# Mutating a minibinder against the exodeoxyribonuclease 7 small subunit

The target is the exodeoxyribonuclease 7 small subunit from Myxococcia.

Target sequence: MTAPDPALAPATDAAPRFEDLVGELEHIVAQLESGQLPLEKSLEAFERGMGLSKQAAAILDAAELKVEQLAGTATAPRTEPFDPR

Starting binder sequence: SEEEKKEVEENVEGWDEEINDLVFKYAARSDNEEFIRKLREIRSIYQKVKEKFLRELRKTKNPIEFRLFSKLFSAFAKLVINEIEREAEEYLR

Predicted starting complex, target first:
């Protein structure tokens, strides 16, 4: 039983989350590996997958840079990791 | 890194060789121009995707992006091989 709609629960139009990008990527890879897509649709899927890969990597790079900035703060007590909102 | 890059390049060379061999084998045994044209078109599409893949792979410094790109291309290359075999099966029937 698929969850009724986790996409419905986070109905915000904010930038895509890393987990959402990876999930769509896994779906695209599975479609390509199945060999059942017509070649034209496979081209579209491949190009979409590369775009998603770039977005996922950009999210990780941005998060990594932000952690480095926080770890480098000069304040005497170290800031705790941010609580997610 | 250099070892992962070398491994990916070796995989691409393997896919190149297999696809070229399949297209050559089936095209050389056929007088059907439409079939030959379809095989060459499939190879042309593969080459375009490969060039885009290698160009983007060369730009990336992120190892996760590198691995995701490589996984996508491997899946696409397998699909191309299956498509060539499918066209040949239809032609031979």
């Amino acid at each position: 039983m698929t969850a009724p709609d986790p996409a419905l629960a986070p109905a915000t139009d904010a930038a895509p989350r890393f987990e959402d990008l990876v999930g769509e990527l896994e779906h695209i890879v599975a479609q390509l590996e199945s060999g059942q897509l017509p070649l034209e649709k496979s081209l579209e899927a491949f190009e979409r997958g590369m775009g998603l890969s770039k977005q996922a990597a950009a999210i990780l790079d941005a998060a990594e840079l932000k952690v480095e900035q926080l770890a480098g703060t000069a304040t005497a007590p170290r800031t705790e990791p941010f609580d997610p909102r | 890194s250099e070892e992962e890059k070398k491994e990916v390049e070796e995989n691409v060379e393997g896919w190149d060789e297999e696809i070229n061999d399949l297209v050559f084998k089936y095209a050389a045994r056929s007088d059907n121009e439409e079939f030959i044209r379809k095989l060459r078109e499939i190879r042309s599409i593969y080459q375009k995707v490969k060039e885009k893949f290698l160009r983007e792979l060369r730009k990336t410094k992120n190892p996760i992006e590198f691995r995701l790109f490589s996984k996508l291309f491997s899946a696409f290359a397998k699909l191309v091989i299956n498509e060539i075999e499918r066209e040949a099966e239809e032609y031979l029937r």

Every structure and outcome here reflects how a prediction model sees the interface, and none comes from a laboratory measurement.

## Trial 1

What does L68M, in the binder's third helix, do to the starting design?

Computed binding stays about level, so the starting design remains the running best. Leu68 lies against the target's Leu25 and Ser53, whereas methionine keeps only Leu25. The binder's Lys71 also loses touch with target Val29. A flexible hydrophobic side chain seems an adequate substitute here, though it adds nothing.

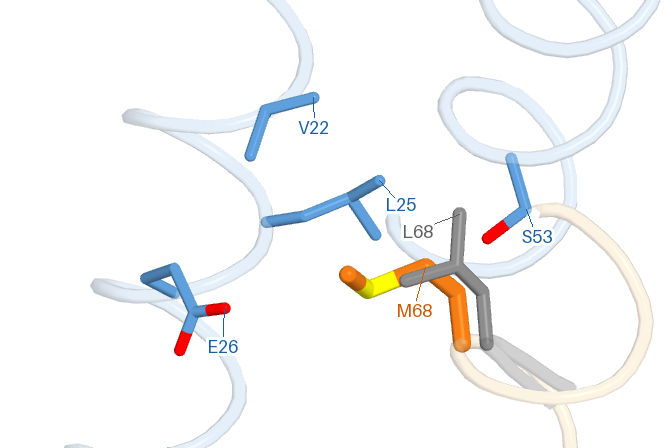
L68M near target Leu25 and Ser53, with the old side chain in gray, the new one in orange and target residues in blue. These views use one predicted model apiece and draw its polar contacts as dashes; the text goes by what most predictions agree on, which may be fewer bonds.

## Trial 2

How does the same exchange fare one turn along the helix, as L72M?

The mutation is predicted to weaken binding and is dropped. Leu72 sits in a hydrophobic patch formed by the target's Leu25, Val29, Phe46, Gly49 and Met50. With methionine, the model cannot place the binder confidently, so there are no new contacts to compare. Leucine's branched shape may fill this patch better than a longer, more mobile chain.

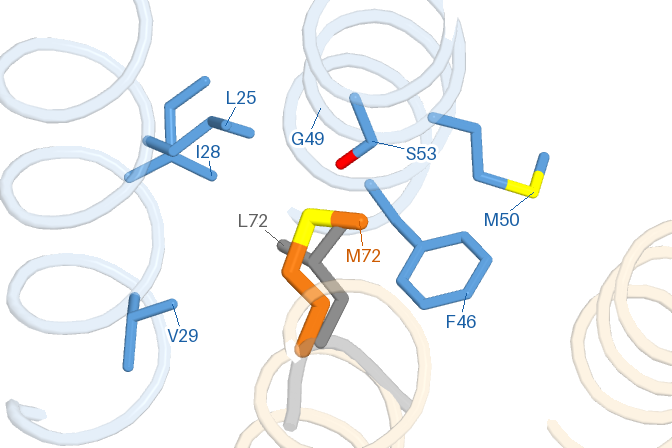
L72M with target Leu25, Val29, Phe46, Gly49 and Met50.

## Trial 3

What happens with a smaller residue at that position, L72A?

Computed binding goes down, and Leu72 stays. Again no reliable bound arrangement emerges. Alanine's methyl group probably cannot span the target surface from Leu25 to Phe46 as leucine does. Together with methionine, this suggests that the site needs both enough bulk and a suitable shape.

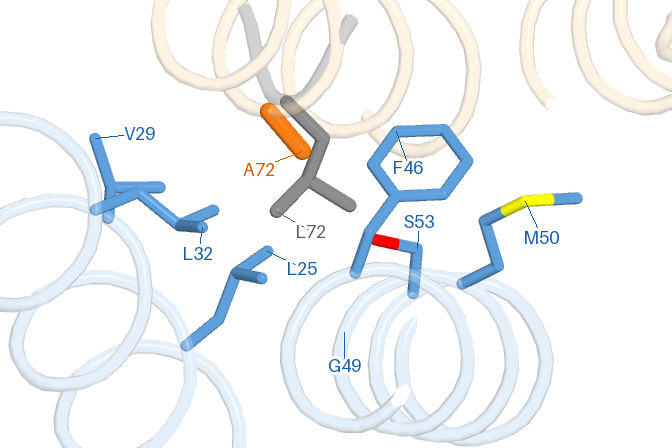
L72A with target Leu25, Val29, Leu32, Phe46 and Met50.

## Trial 4

What is the effect of A75M, further along the third helix?

The predicted effect is negative, so Ala75 is retained. Alanine rests against the target's Leu32 and Glu33, while the methionine variant has no dependable docking position. Where helices approach closely, a short side chain lets their neighbors meet, and methionine may need more room than this spot offers.

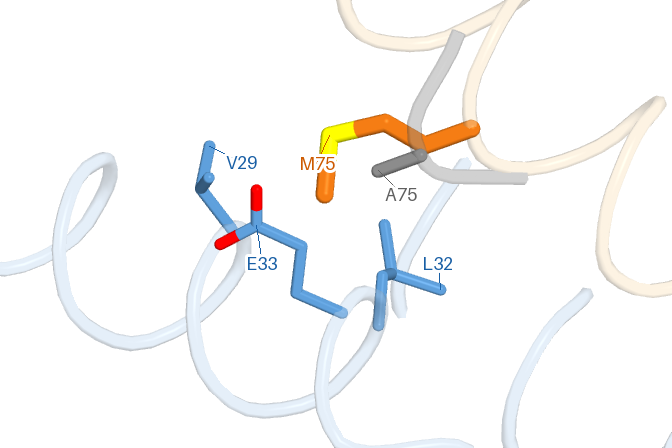
A75M beside target Val29, Leu32 and Glu33.

## Trial 5

How does the design respond to I42V/E56R, both in its second helix?

By the model, it is less likely to bind, and neither mutation is kept. In the running best, Ile42 touches target Leu39, while Glu56 lies against target Met50 and forms a salt bridge with target Lys54. The double mutant's placement is uncertain. Valine trims a hydrophobic side chain, and arginine would bring a positive charge toward Lys54. Repulsion is a plausible cause, but the trial does not separate the two changes.

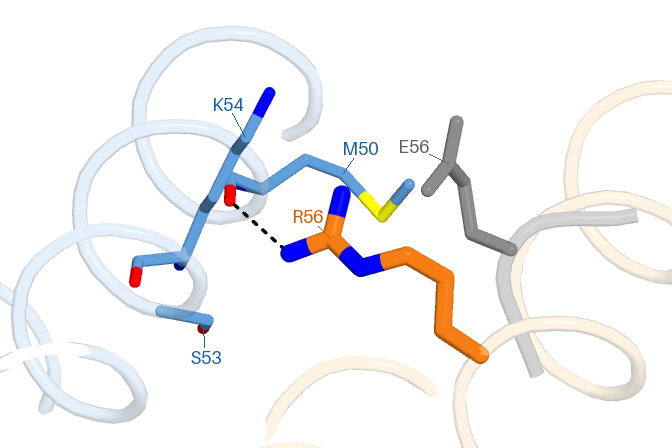
E56R with target Met50, Ser53 and Lys54.

## Trial 6

What follows from F69W, which enlarges an aromatic side chain on the third helix?

Predicted binding is essentially unchanged, and the running best stands. Tryptophan meets the same target residues as phenylalanine: Met50, Ser53 and Lys54. The binder's Ala75 also picks up target Val29. There appears to be room for the larger ring, but no reward for it.

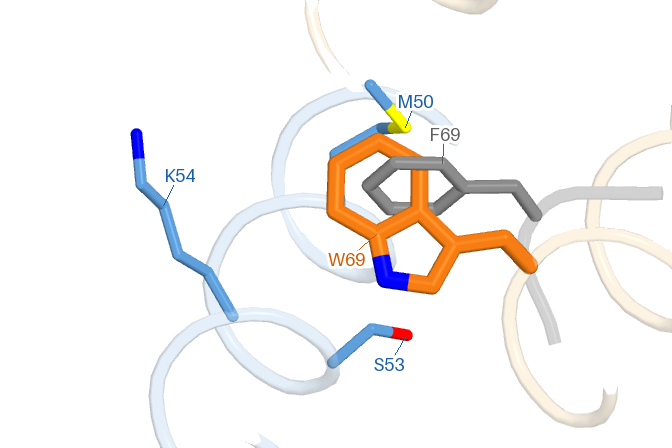
F69W with target Met50, Ser53 and Lys54.

## Trial 7

How does N62E, in the loop between the binder's second and third helices, affect the design?

It is predicted to weaken binding, so Asn62 remains. Asparagine touches target Ala57 and hydrogen-bonds to target Asp61. With glutamate, the model finds no convincing complex. A likely explanation is that an amide can donate a hydrogen bond to aspartate, whereas a charged carboxylate cannot and would repel it.

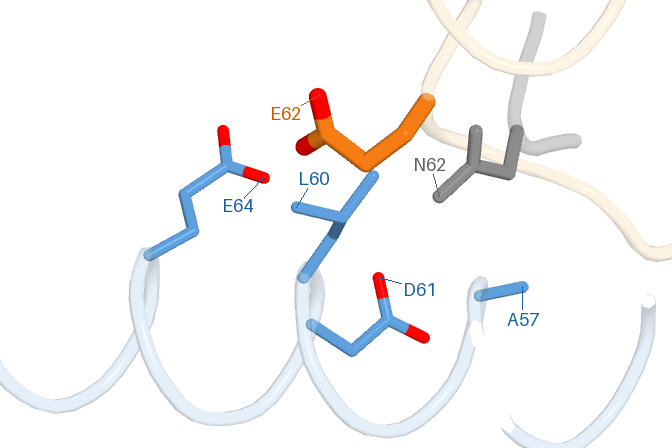
N62E near target Ala57, Leu60, Asp61 and Glu64.

## Trial 8

What comes of R29L/V49A, in the binder's first and second helices?

Computed binding goes up, and this double mutant becomes the running best. Binder position 29 makes no consistent contact with the target as either arginine or leucine. Position 49 touches target Phe46 as both valine and alanine, so these contacts do not explain the gain. Alanine favors helices more than valine does and might let the ring settle closer, while leucine could act on the binder's own fold. Neither mutation can be credited alone.

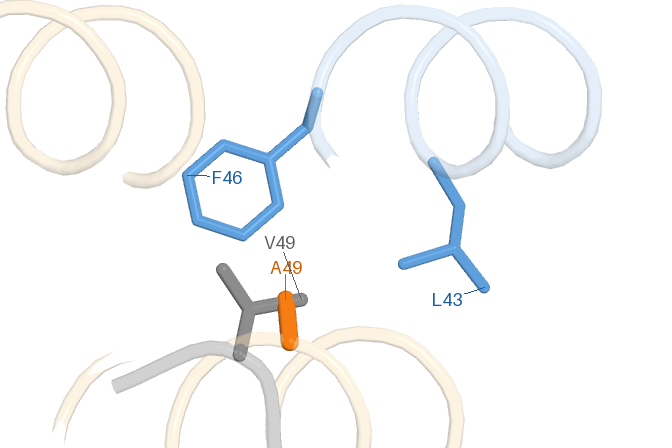
V49A with target Leu43 and Phe46.

## Trial 9

Starting from R29L/V49A, what does E56Q do?

The predicted effect is negative, and Glu56 is kept. Glutamine still touches target Met50, but the salt bridge to target Lys54 disappears. So does the contact between binder Phe53 and target Phe46. Because glutamine is nearly the same size as glutamate, the result points to the negative charge as the useful feature. That reading also fits the earlier variant carrying Arg56.

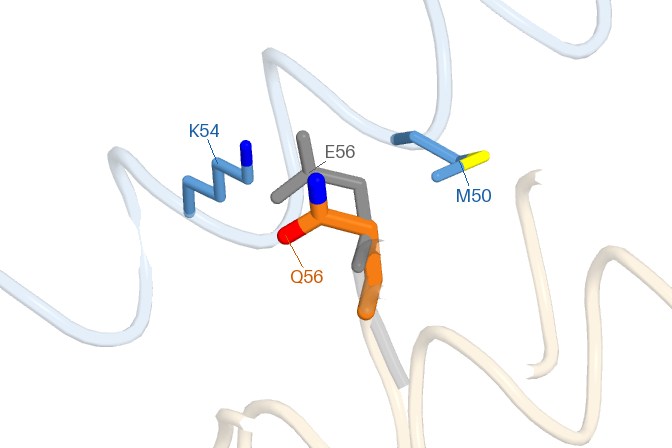
E56Q beside target Met50 and Lys54.

## Trial 10

How does the running best fare with F76D in its third helix?

The model rates this variant less likely to bind, and it is set aside. Phe76 covers the target's Ser42, Leu43 and Phe46, of which aspartate reaches only Phe46. The binder's Leu79 gains a contact with target Leu37, evidently too little to compensate. Losing the ring and putting a charge against a largely nonpolar surface probably both carry a cost.

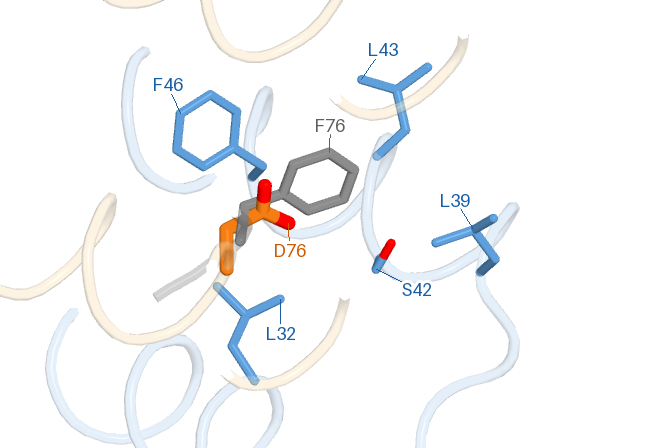
F76D with target Leu39, Ser42, Leu43 and Phe46.

## Trial 11

What does F69V, a smaller side chain in the third helix, do to the design?

It is predicted to strengthen binding and joins R29L/V49A in the running best. Phenylalanine lies against the target's Met50, Ser53 and Lys54, while valine only grazes Met50 and Ser53. Binder Phe53 also loses its contact with target Phe46. The thinner contacts do not account for the improvement, but they suggest that a ring at position 69 is dispensable.

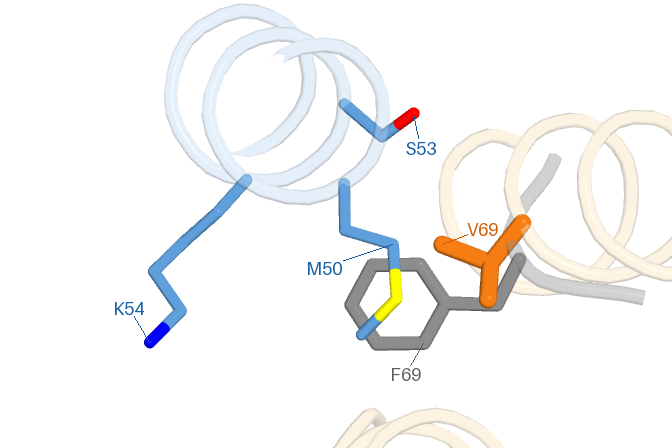
F69V with target Met50, Ser53 and Lys54.

## Trial 12

On this background, what is the result of I42A/I45H in the second helix?

Computed binding hardly moves, and the pair is not carried forward. Ile42 contacts target Leu39, which alanine merely brushes. His45 retains isoleucine's contacts with target Leu39 and Leu43 and adds target Glu40. Elsewhere, binder Val69 settles against target Met50, and binder Phe76 loses target Leu39. This part of the interface seems tolerant, although a gain from one mutation could be masking a loss from the other.

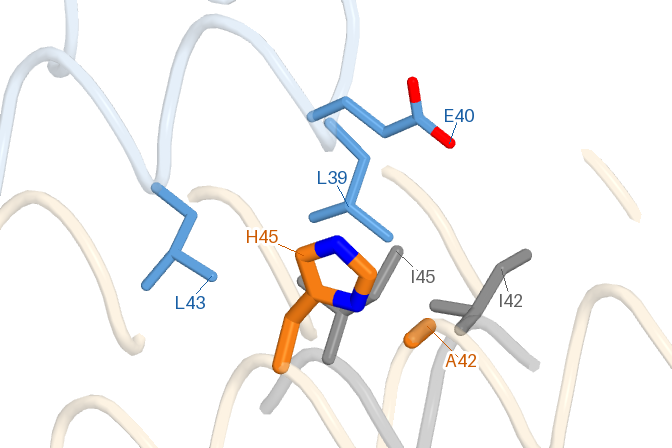
I42A/I45H near target Leu39, Glu40 and Leu43.

## Trial 13

What happens when F76Y adds a hydroxyl group to a ring on the third helix?

Computed binding falls, so Phe76 stays. Tyrosine keeps the target's Ser42, Leu43 and Phe46 but trades Leu39 for Leu32. Further away, binder Leu72 loses target Leu25 and Val29, and binder Glu56 loses target Met50. The hydroxyl may be awkward to bury and may shift the helices against each other. Both it and aspartate suggest a preference for a wholly nonpolar side chain here.

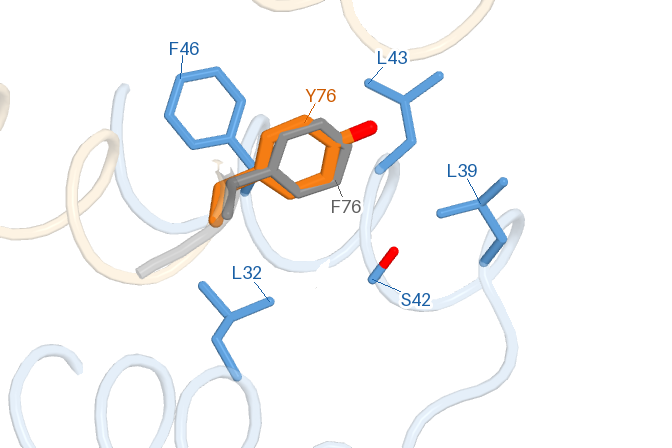
F76Y with target Leu32, Leu39, Ser42, Leu43 and Phe46.

## Trial 14

How does V69Y compare with the running best?

The predicted effect is neutral, and Val69 is retained. Tyrosine makes fuller contact with the target's Met50 and Ser53 than valine does. However, the salt bridge from binder Lys52 to target Glu47 is lost, as are the contacts of binder Glu65 with target Ser53 and binder Leu72 with target Leu25. These changes may offset one another. Since tyrosine roughly matches valine, the earlier gain cannot be put down simply to a smaller side chain.

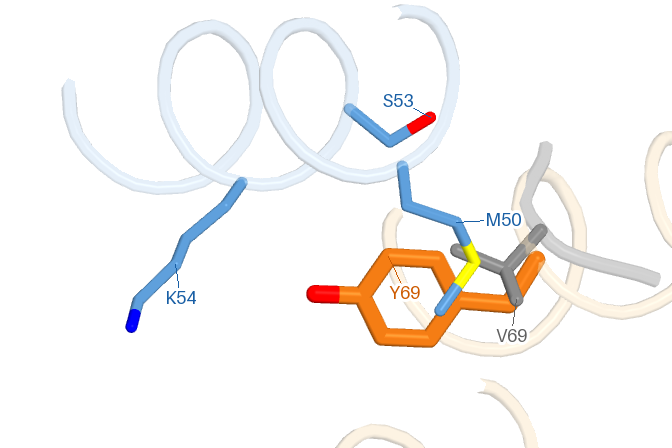
V69Y with target Met50, Ser53 and Lys54.

## Trial 15

What does A49E, in the second helix, do to predicted binding?

Binding is predicted to weaken sharply, and Ala49 remains. Alanine touches target Phe46. Glutamate reaches target Leu43 as well, but brings its negative charge close to target Glu47. Binder Lys52 stops resting against Glu47, and binder Phe76 loses target Leu39. An unfavorable pairing of binder Glu41 with target Glu40 also disappears, without rescuing the design. A carboxylate beside both hydrophobic side chains and another acid is the likely problem.

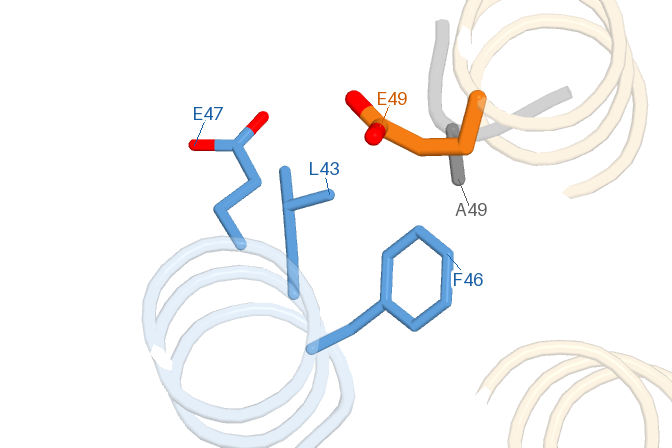
A49E with target Leu43, Phe46 and Glu47.

## Trial 16

How does K52Y, one turn along the second helix, change the picture?

By the model, the design is about as likely to bind as before, so Lys52 is kept. Lysine lies along target Glu47 and forms a salt bridge with it, whereas tyrosine contacts target Met50 instead. Binder Val69 also engages Met50, and binder Glu41 is no longer near the like charge of target Glu40. These changes may make up for the missing salt bridge, which seems more replaceable than the one made by binder Glu56.

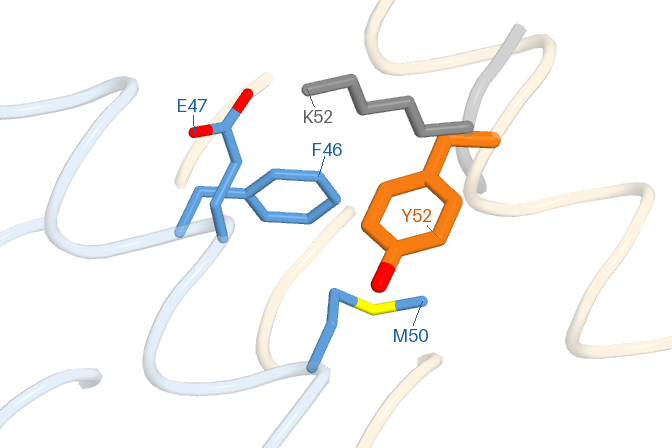
K52Y near target Phe46, Glu47 and Met50.

## Trial 17

What is the effect of L79Y, further along the third helix?

Computed binding rises, and the mutation enters the running best. Leucine touches the target's Leu32 and Ser42. Tyrosine keeps both, extends to target Leu37 and Leu39, and hydrogen-bonds to the backbone of each. The ring appears to cover hydrophobic surface while its hydroxyl finds partners where the target's loop leads into a helix. No such bonds appear for tyrosine at position 76, which may explain the contrast.

The rest of the interface adjusts too. Binder Lys48, Phe53 and Ile64 gain contacts with target Leu43, Phe46 and Ala57, respectively. Binder Ile45 loses target Leu43, binder Glu56 loses target Met50, and binder Glu41 is no longer close to target Glu40.

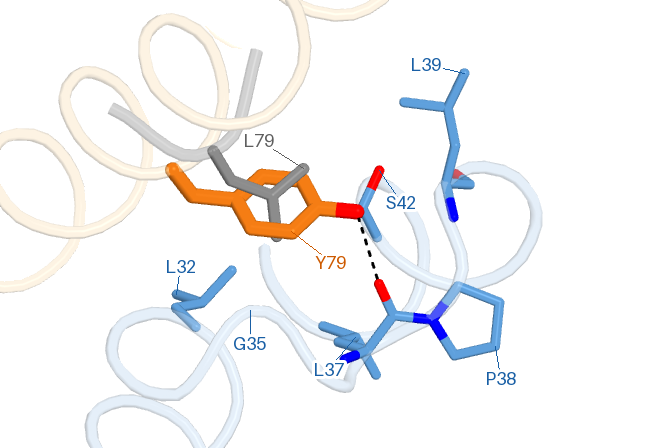
L79Y with target Leu32, Leu37, Pro38, Leu39 and Ser42.

## The best design and what the target wants

The best design overall carries R29L/V49A/F69V/L79Y. It is predicted to bind far better than the starting design, and the model is confident in its interface.

Final binder sequence: SEEEKKEVEENVEGWDEEINDLVFKYAALSDNEEFIRKLREIRSIYQKAKEKFLRELRKTKNPIEFRLVSKLFSAFAKYVINEIEREAEEYLR

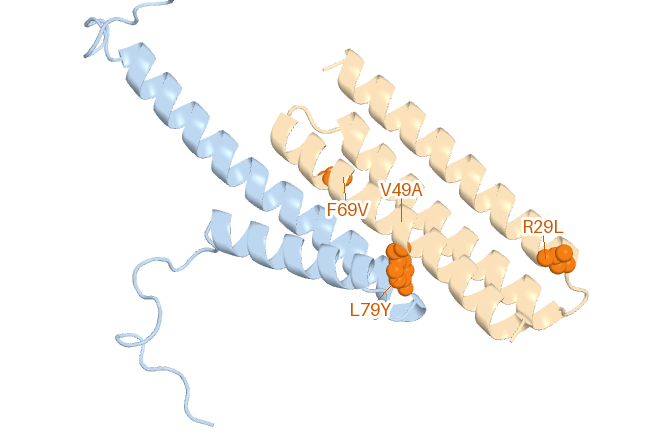
The whole final complex, with the target in pale blue, the binder in pale orange and the side chains that differ from the start as orange spheres.

The predictions favor a hydrophobic core built around the target's Phe46, which meets binder Ala49, Phe53, Leu72, Phe73 and Phe76. Leucine is preferred at position 72 and phenylalanine at 76. Alanine suits 75, and it also suits 49, although it was introduced there only together with Leu29. At position 79, the model favors tyrosine, which combines hydrophobic contact with hydrogen bonds to the target backbone.

Around that core, the predictions favor an acid at binder position 56 facing target Lys54, and asparagine at 62 as a hydrogen-bonding partner for target Asp61. Binder positions 52, 68 and 69, and the 42/45 pair, allow more variety, with valine and tyrosine doing comparably at 69.

The changes to avoid, by these predictions, are methionine or alanine at binder position 72, a long side chain such as methionine at 75, a charge or hydroxyl at 76, and loss of the negative charge at 56. Acids near the target's own acids are also disfavored, at position 62 and most strongly at 49.